A helical minibinder at the surface of an Rrf2 family protein

The starting design is a 63-residue minibinder that lays three helices against an Rrf2 family protein from Eubacteriales, covering two short strands and the adjoining loops and helices. All structures and binding effects described here are computed rather than measured, and may be mistaken.

Target sequence: MRMSTQFTVSVQMLLLIMVLDDRKVTSEMISKSTGGNPVMVRQLFGKLKEAGILNVSAGRGATVLAKKPSEISLWDIYMAVEEYSSSELFKFHPKISEGCNIGRFFKEILGNHLDEAIHAMADKMSKVSLAQLLEEWESVNKESK

Starting binder sequence: HSLYSRLKALSEEEEDEFWDLLNDAYDDYEEAAKNAKSDDEEDAAERAFMRAFSDLKREFLGN

The two are predicted to dock like this:
Amino acid sequence: MRMSTQFTVSVQMLLLIMVLDDRKVTSEMISKSTGGNPVMVRQLFGKLKEAGILNVSAGRGATVLAKKPSEISLWDIYMAVEEYSSSELFKFHPKISEGCNIGRFFKEILGNHLDEAIHAMADKMSKVSLAQLLEEWESVNKESK
Amino acid sequence: HSLYSRLKALSEEEEDEFWDLLNDAYDDYEEAAKNAKSDDEEDAAERAFMRAFSDLKREFLGN
């Protein structure tokens, strides 16, 4: 199992939109910056719009955030663009035998620890906003000059 | 600095007003685009939104 690149592409795309706010941001510009293809970029625009994170126009690509960057967490972006819920992050093999003592309780025993790990990830990601990422990028960019 | 960093420097009330007005302008755009009967009408709706956005930046941020 591996997380898709849709999440990290989406975060980079949103940061790019925030940084290039005086210029029209096109799907082509985003594709070149992220390495993603234009079809994936358009799909992510749709998911982020449906989630209330982006406002996008048809055609010309006028793209602005739909709310304050401080109100958009990494977890909000994850939930908006990942096709599988966090509960599906770890998948158990389907043929666990109930006739085996280990198999009868294995899913509950391991599952409880995996659930705690997933909640910890969600808690951490919910506390990091796009506003924080923008501040961090601006600090690094200023120092690099 | 980016628009979003400059907005953060406003008071909470000023920033909230900016976002309310921007979202109102976007809602106007969506209604106009929904009712557009040609590519020209949709382009006009987009230009009106971009003008409203530019006006808001000037009003709250000075340019």

In the binder's first helix, Y4 rests among target M18, L65 and P69, with L3, S5 and K8 making polar contacts nearby. The second helix sets W19 along target residues 65 to 68, and Y26 and Y29 along target residues 55 to 58. The third contributes E46, M50 and F53. This design is the first baseline, and a candidate's mutations are carried forward only if it outranks the baseline of the moment. Residues belong to the binder unless marked as the target's.

The first candidate combines L3K with E46W and ranks far worse. In the baseline, L3 packs against target D21 and hydrogen-bonds to it through the backbone, while E46 bonds to target S57 and lies against target R60. Tryptophan may fit that polar site poorly, but the candidate cannot be placed reliably, so its contacts are unknown.

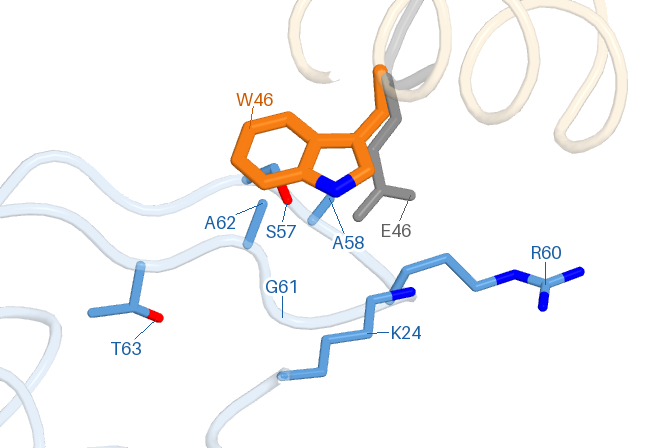
E46W overlaid on the baseline pose near target S57, A58 and R60, with the old side chain gray, the new one orange and target residues blue. Only one of the repeated predictions is pictured each time, with dashes for its possible hydrogen bonds; the text follows the consensus of the predictions, so the two can differ.

Y4V with W19M is predicted to destabilize the complex greatly. No dependable binding mode emerges. Valine cannot reproduce the hydrogen bond from Y4 to the backbone of target L65, and methionine lacks the broad face of W19, so either loss could be responsible.

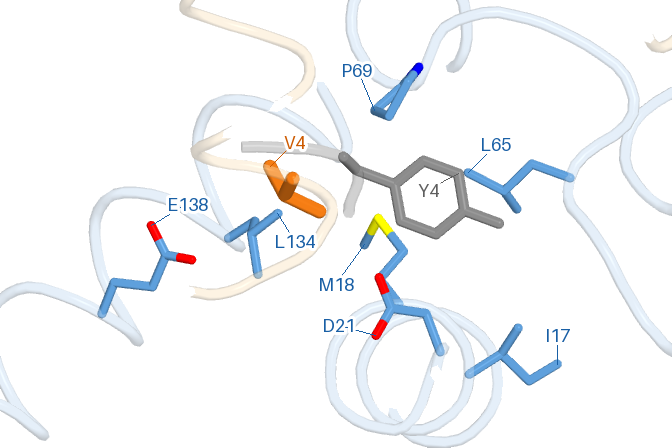
Y4V overlaid on the baseline pose among target M18, L65 and P69.

With S2N and F53L, predicted affinity is much higher. S2, in the loop before the first helix, only grazes the target, whereas N2 packs against target M18 and V19 and hydrogen-bonds to target E138. The longer amide plausibly reaches a partner that serine engages poorly. Leucine at 53 makes less contact with target V64 than phenylalanine does, so the visible gain lies at position 2, although the two effects are not separated. Both mutations enter the baseline.

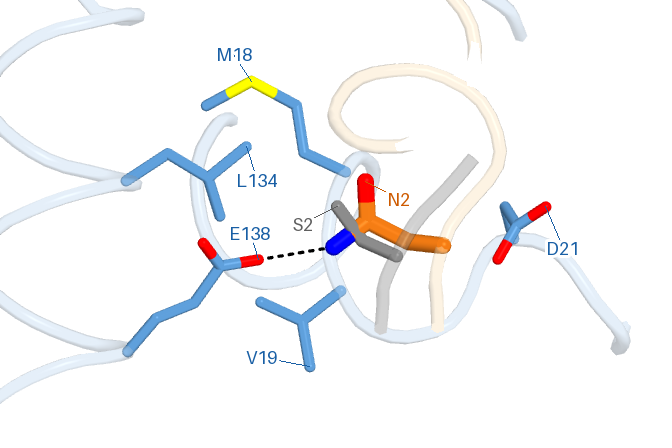
S2N beside target M18, V19 and E138.

A candidate carrying D16S and W19F underperforms in silico. The salt bridge from D16 to target K68 becomes a hydrogen bond from serine. F19 keeps the tryptophan's packing partners and adds target P69, and further contacts form elsewhere, though N2 leaves target M18. The lost charge pair or the smaller ring may outweigh these additions.

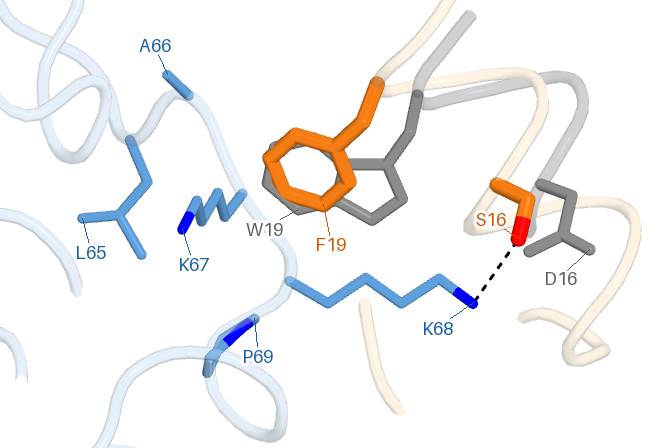
W19F and D16S along target L65 to P69.

Pairing K8M with W19F gives a far worse rank. Methionine cannot form the salt bridge that K8 makes with target E135, and the ring at 19 shrinks again. The binder's position becomes uncertain, which leaves the share of each mutation unresolved.

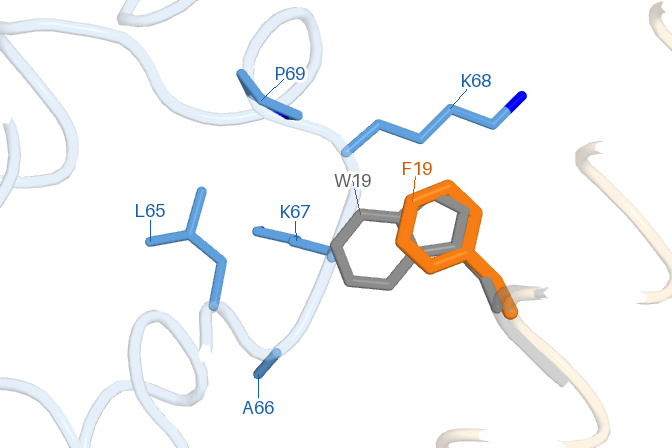
W19F overlaid on the baseline pose along target L65 to P69.

Predicted affinity is much lower for S5R with W19L, and no trustworthy arrangement is found. S5 hydrogen-bonds to target E138 in the baseline. Arginine would complement that charge but needs much more room, while leucine probably covers less of target L65 to K68 than the flat indole of W19.

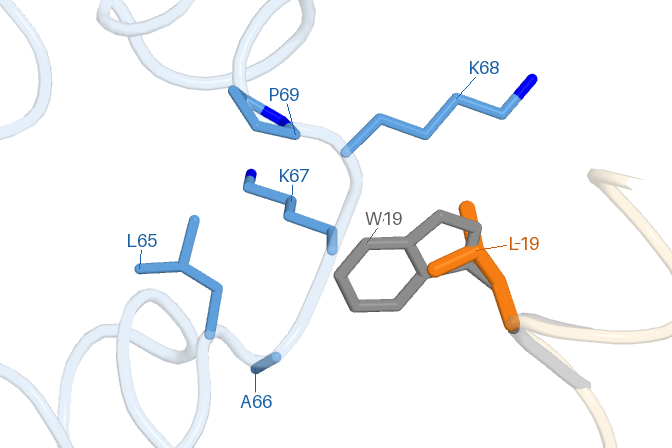
W19L overlaid on the baseline pose beside target A66, K67 and K68.

K8Y and W19E together are predicted to destabilize the complex severely. They remove the charge that pairs with target E135 and put a carboxylate where a large ring packs. The nearby target lysines K67 and K68 might seem to invite an acid, yet the candidate has no well-defined placement.

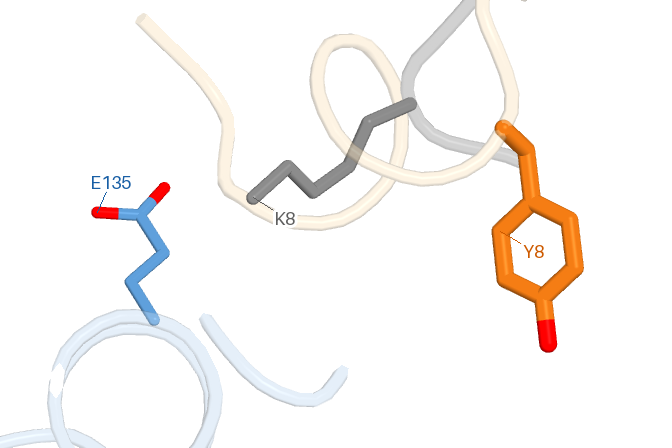
K8Y overlaid on the baseline pose near target E135.

The combination of Y4K and L53W ranks far worse. Lysine brings a charge to the largely nonpolar site formed by target M18, L65 and P69, and tryptophan adds bulk where leucine just brushes target V64. Either could be disruptive, but the modelled complex is too uncertain to tell.

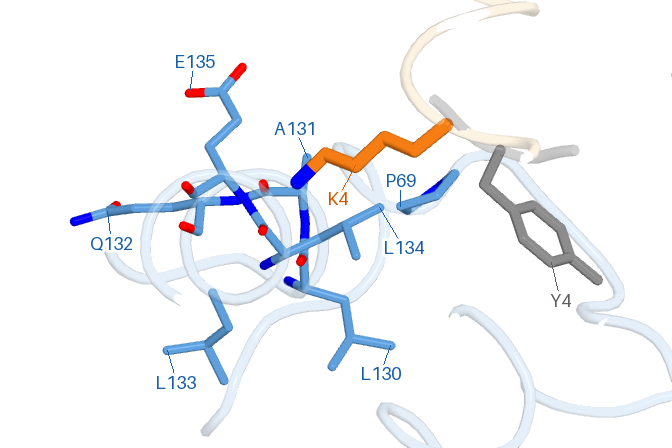
Y4K overlaid on the baseline pose near target P69, L134 and E135.

Y4R with Y26F underperforms in silico by a wide margin, again without a reliable geometry. Arginine, like lysine, puts a flexible cation in place of the ring at 4. Phenylalanine preserves the ring at 26 but lacks the hydroxyl for bonding to the backbone of target V56.

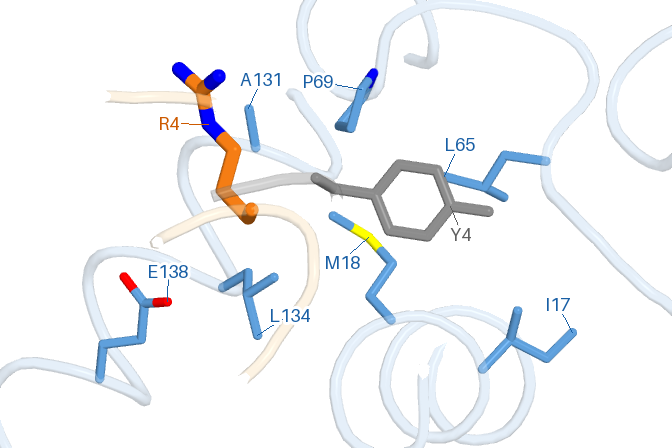
Y4R among target M18, L65, P69 and E138.

For Y4V with Y26V, predicted affinity is also much lower. Each tyrosine both packs on the target and bonds to its backbone, and a short, branched side chain probably cannot span either gap. No credible pose is available to confirm this, but hydrophobicity alone appears insufficient at one or both sites.

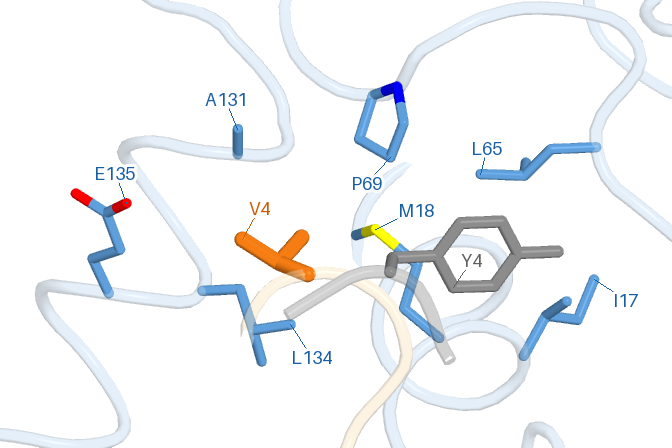
Y4V among target M18, L65, P69 and L134.

E46S and M50A, both in the third helix, are predicted to stabilize the complex. In the current baseline, E46 bonds to the backbone of target G59, R60 and G61, and M50 lies on target G61 and A62. S46 instead bonds to the backbone of target A58, and A50 keeps only the contact with target G61. Elsewhere, Y4 and L22 gain packing on target V64, and Y26 on target K49. Smaller side chains facing this target loop may let the rest of the binder settle closer. The baseline now carries S2N, E46S, M50A and F53L.

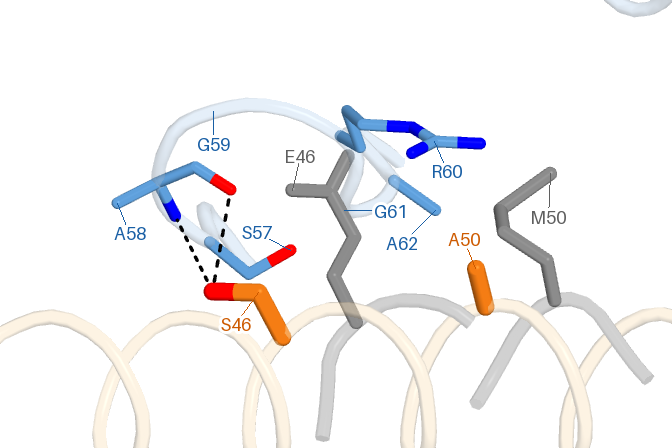
E46S and M50A against target S57 to A62.

Y26D with Y29T ranks far worse than this new baseline. D26 retains only target N55, giving up target K49 and V56, while T29 scarcely reaches target S57. Both tyrosines' hydrogen bonds to the target backbone disappear. A new salt bridge from binder K57 to target D22 seemingly cannot make up for uncovering the strand.

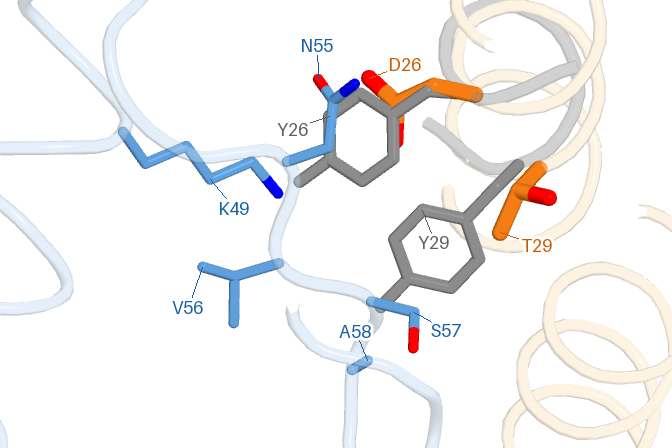
Y26D and Y29T near target K49 and N55 to A58.

Introducing A50M and S54D lowers predicted affinity. M50 adds packing on target R23, and D54 forms a salt bridge with that arginine where serine has no steady partner. Y4, however, loses target V64. This fits the idea that bulk at 50 alters how the binder seats, so that local gains carry a cost elsewhere.

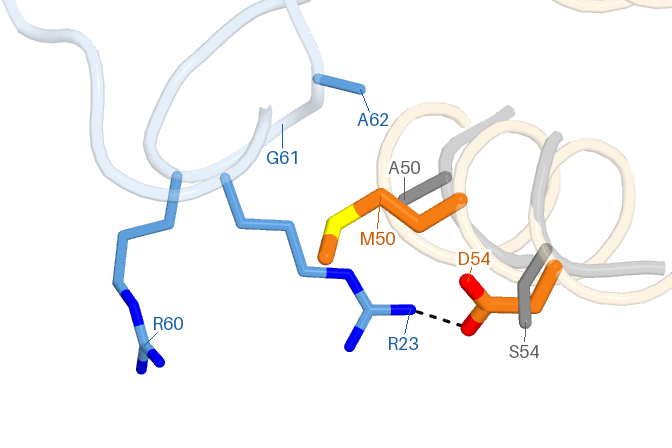
A50M and S54D near target R23 and G61.

D16S with S54D underperforms in silico. Neither new side chain holds a steady contact, so the salt bridge to target K68 goes unreplaced, and L3 also stops packing on target D21. Binder R47 no longer sits close to the like-charged target R60, but that relief appears too small to compensate.

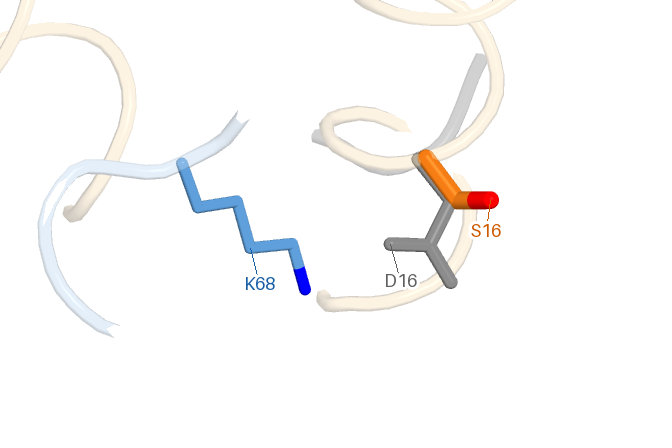
D16S beside target K68.

K8M combined with A50M is predicted to destabilize the complex strongly, and the binder finds no convincing position. In this baseline K8 has no steady target contact and A50 touches only target G61. Added bulk at 50 may contribute, but the contacts do not explain so large a drop.

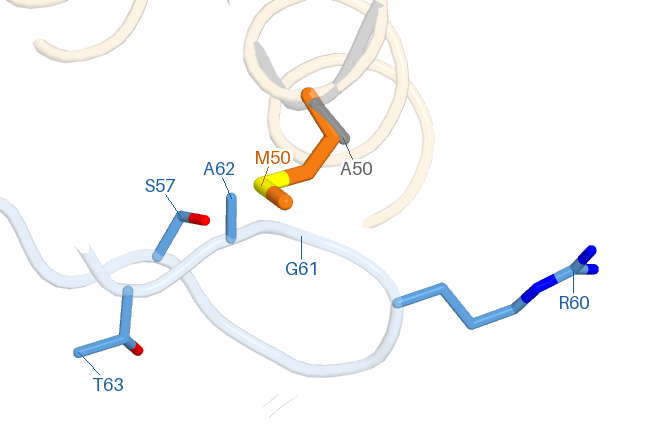
A50M overlaid on the baseline pose near target R60, G61 and A62.

N2S and S46E restore two starting residues, and the candidate ranks worse. S2 bonds to the backbone of target M18 and touches target L134, but the bond to target E138 is gone. E46 bonds to the target backbone at R60 rather than A58. Y4 loses target V64 and A50 loses target G61, again suggesting a less snug fit.

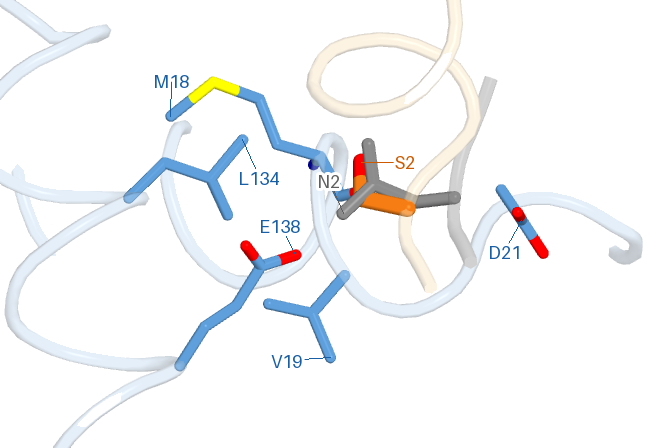
N2S near target M18, L134 and E138.

Predicted affinity is lower with Y29F and F49M. F29 still lies on target S57 but, lacking a hydroxyl, loses the bond to the backbone of target A58. F49 in the third helix packs on target A62 and V64, whereas methionine only skims the surface. Y26 also shifts its backbone bond from target V56 to A62, so the effect seems to spread beyond the mutated sites.

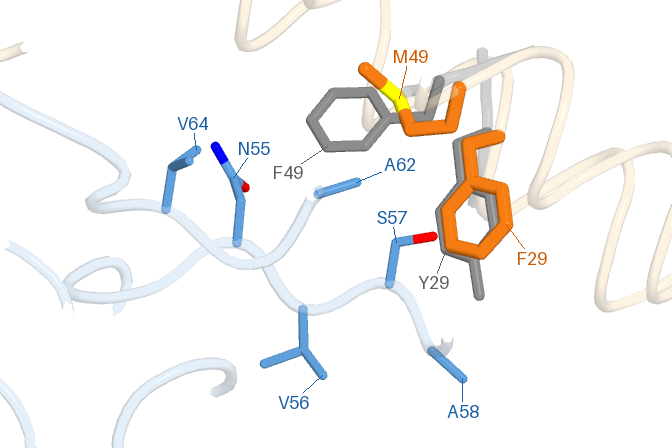
Y29F and F49M near target S57, A58, A62 and V64.

The candidate with L3R and L53E underperforms heavily in silico. Local contacts hardly change and offer little explanation: R3 engages target D21 as leucine does, and E53 stays at the fringe of target A62 and V64. A charge may be costly in those nonpolar surroundings, and Y4 and Y26 lose their packing on target V64 and K49, respectively.

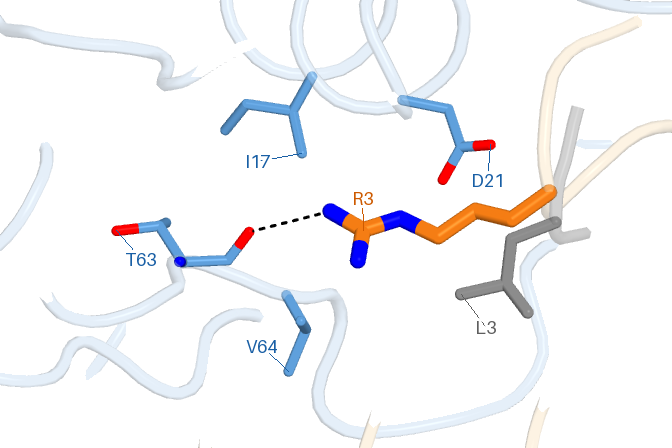
L3R near target I17, D21 and V64.

Y26M with L53A ranks far worse. Methionine keeps the tyrosine's packing on target K49, N55 and V56 but not its hydrogen bond, and alanine loses the light contact that leucine makes. The missing bond is a plausible cause, though L53 may also support the binder's own fold.

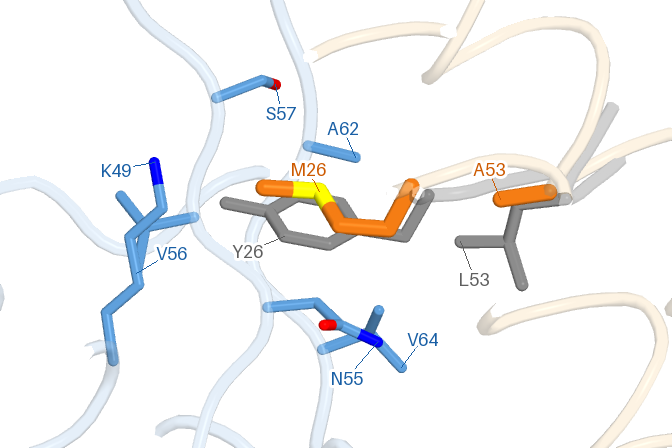
Y26M and L53A near target K49, N55, V56 and V64.

The best design overall carries S2N, E46S, M50A and F53L. It ranks far better than the starting design, and its interface is predicted with confidence.

Final binder sequence: HNLYSRLKALSEEEEDEFWDLLNDAYDDYEEAAKNAKSDDEEDAASRAFARALSDLKREFLGN

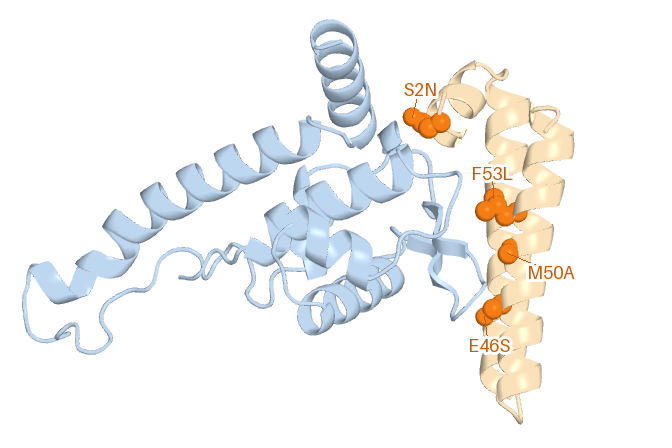
The final complex, with the target pale blue, the binder pale orange and the side chains that differ from the start as orange spheres.

Against this target, the predictions favor aromatic side chains that cover its strands and loops, especially tyrosines that also bond to exposed backbone. Y4 does this at target L65, Y26 at target V56 and Y29 at target A58, while W19 lies along target L65 to K68 and F49 covers target A62 and V64. Around them, the preferred pattern is an acid at 16 for target K68, asparagine at 2 for target E138, leucines at 3 and 53, and small residues at 46 and 50 facing the target's A58 to G61 loop.

Because the mutations come in pairs, these preferences for single positions are inferences. With that limit, the predictions argue against shrinking the aromatic residues, removing the tyrosine hydroxyls, placing charges at 4, 19, 26 or 53, and restoring bulk at 46 or 50. They favor preserving the central packing and backbone hydrogen bonds over adding salt bridges at the edge of the site.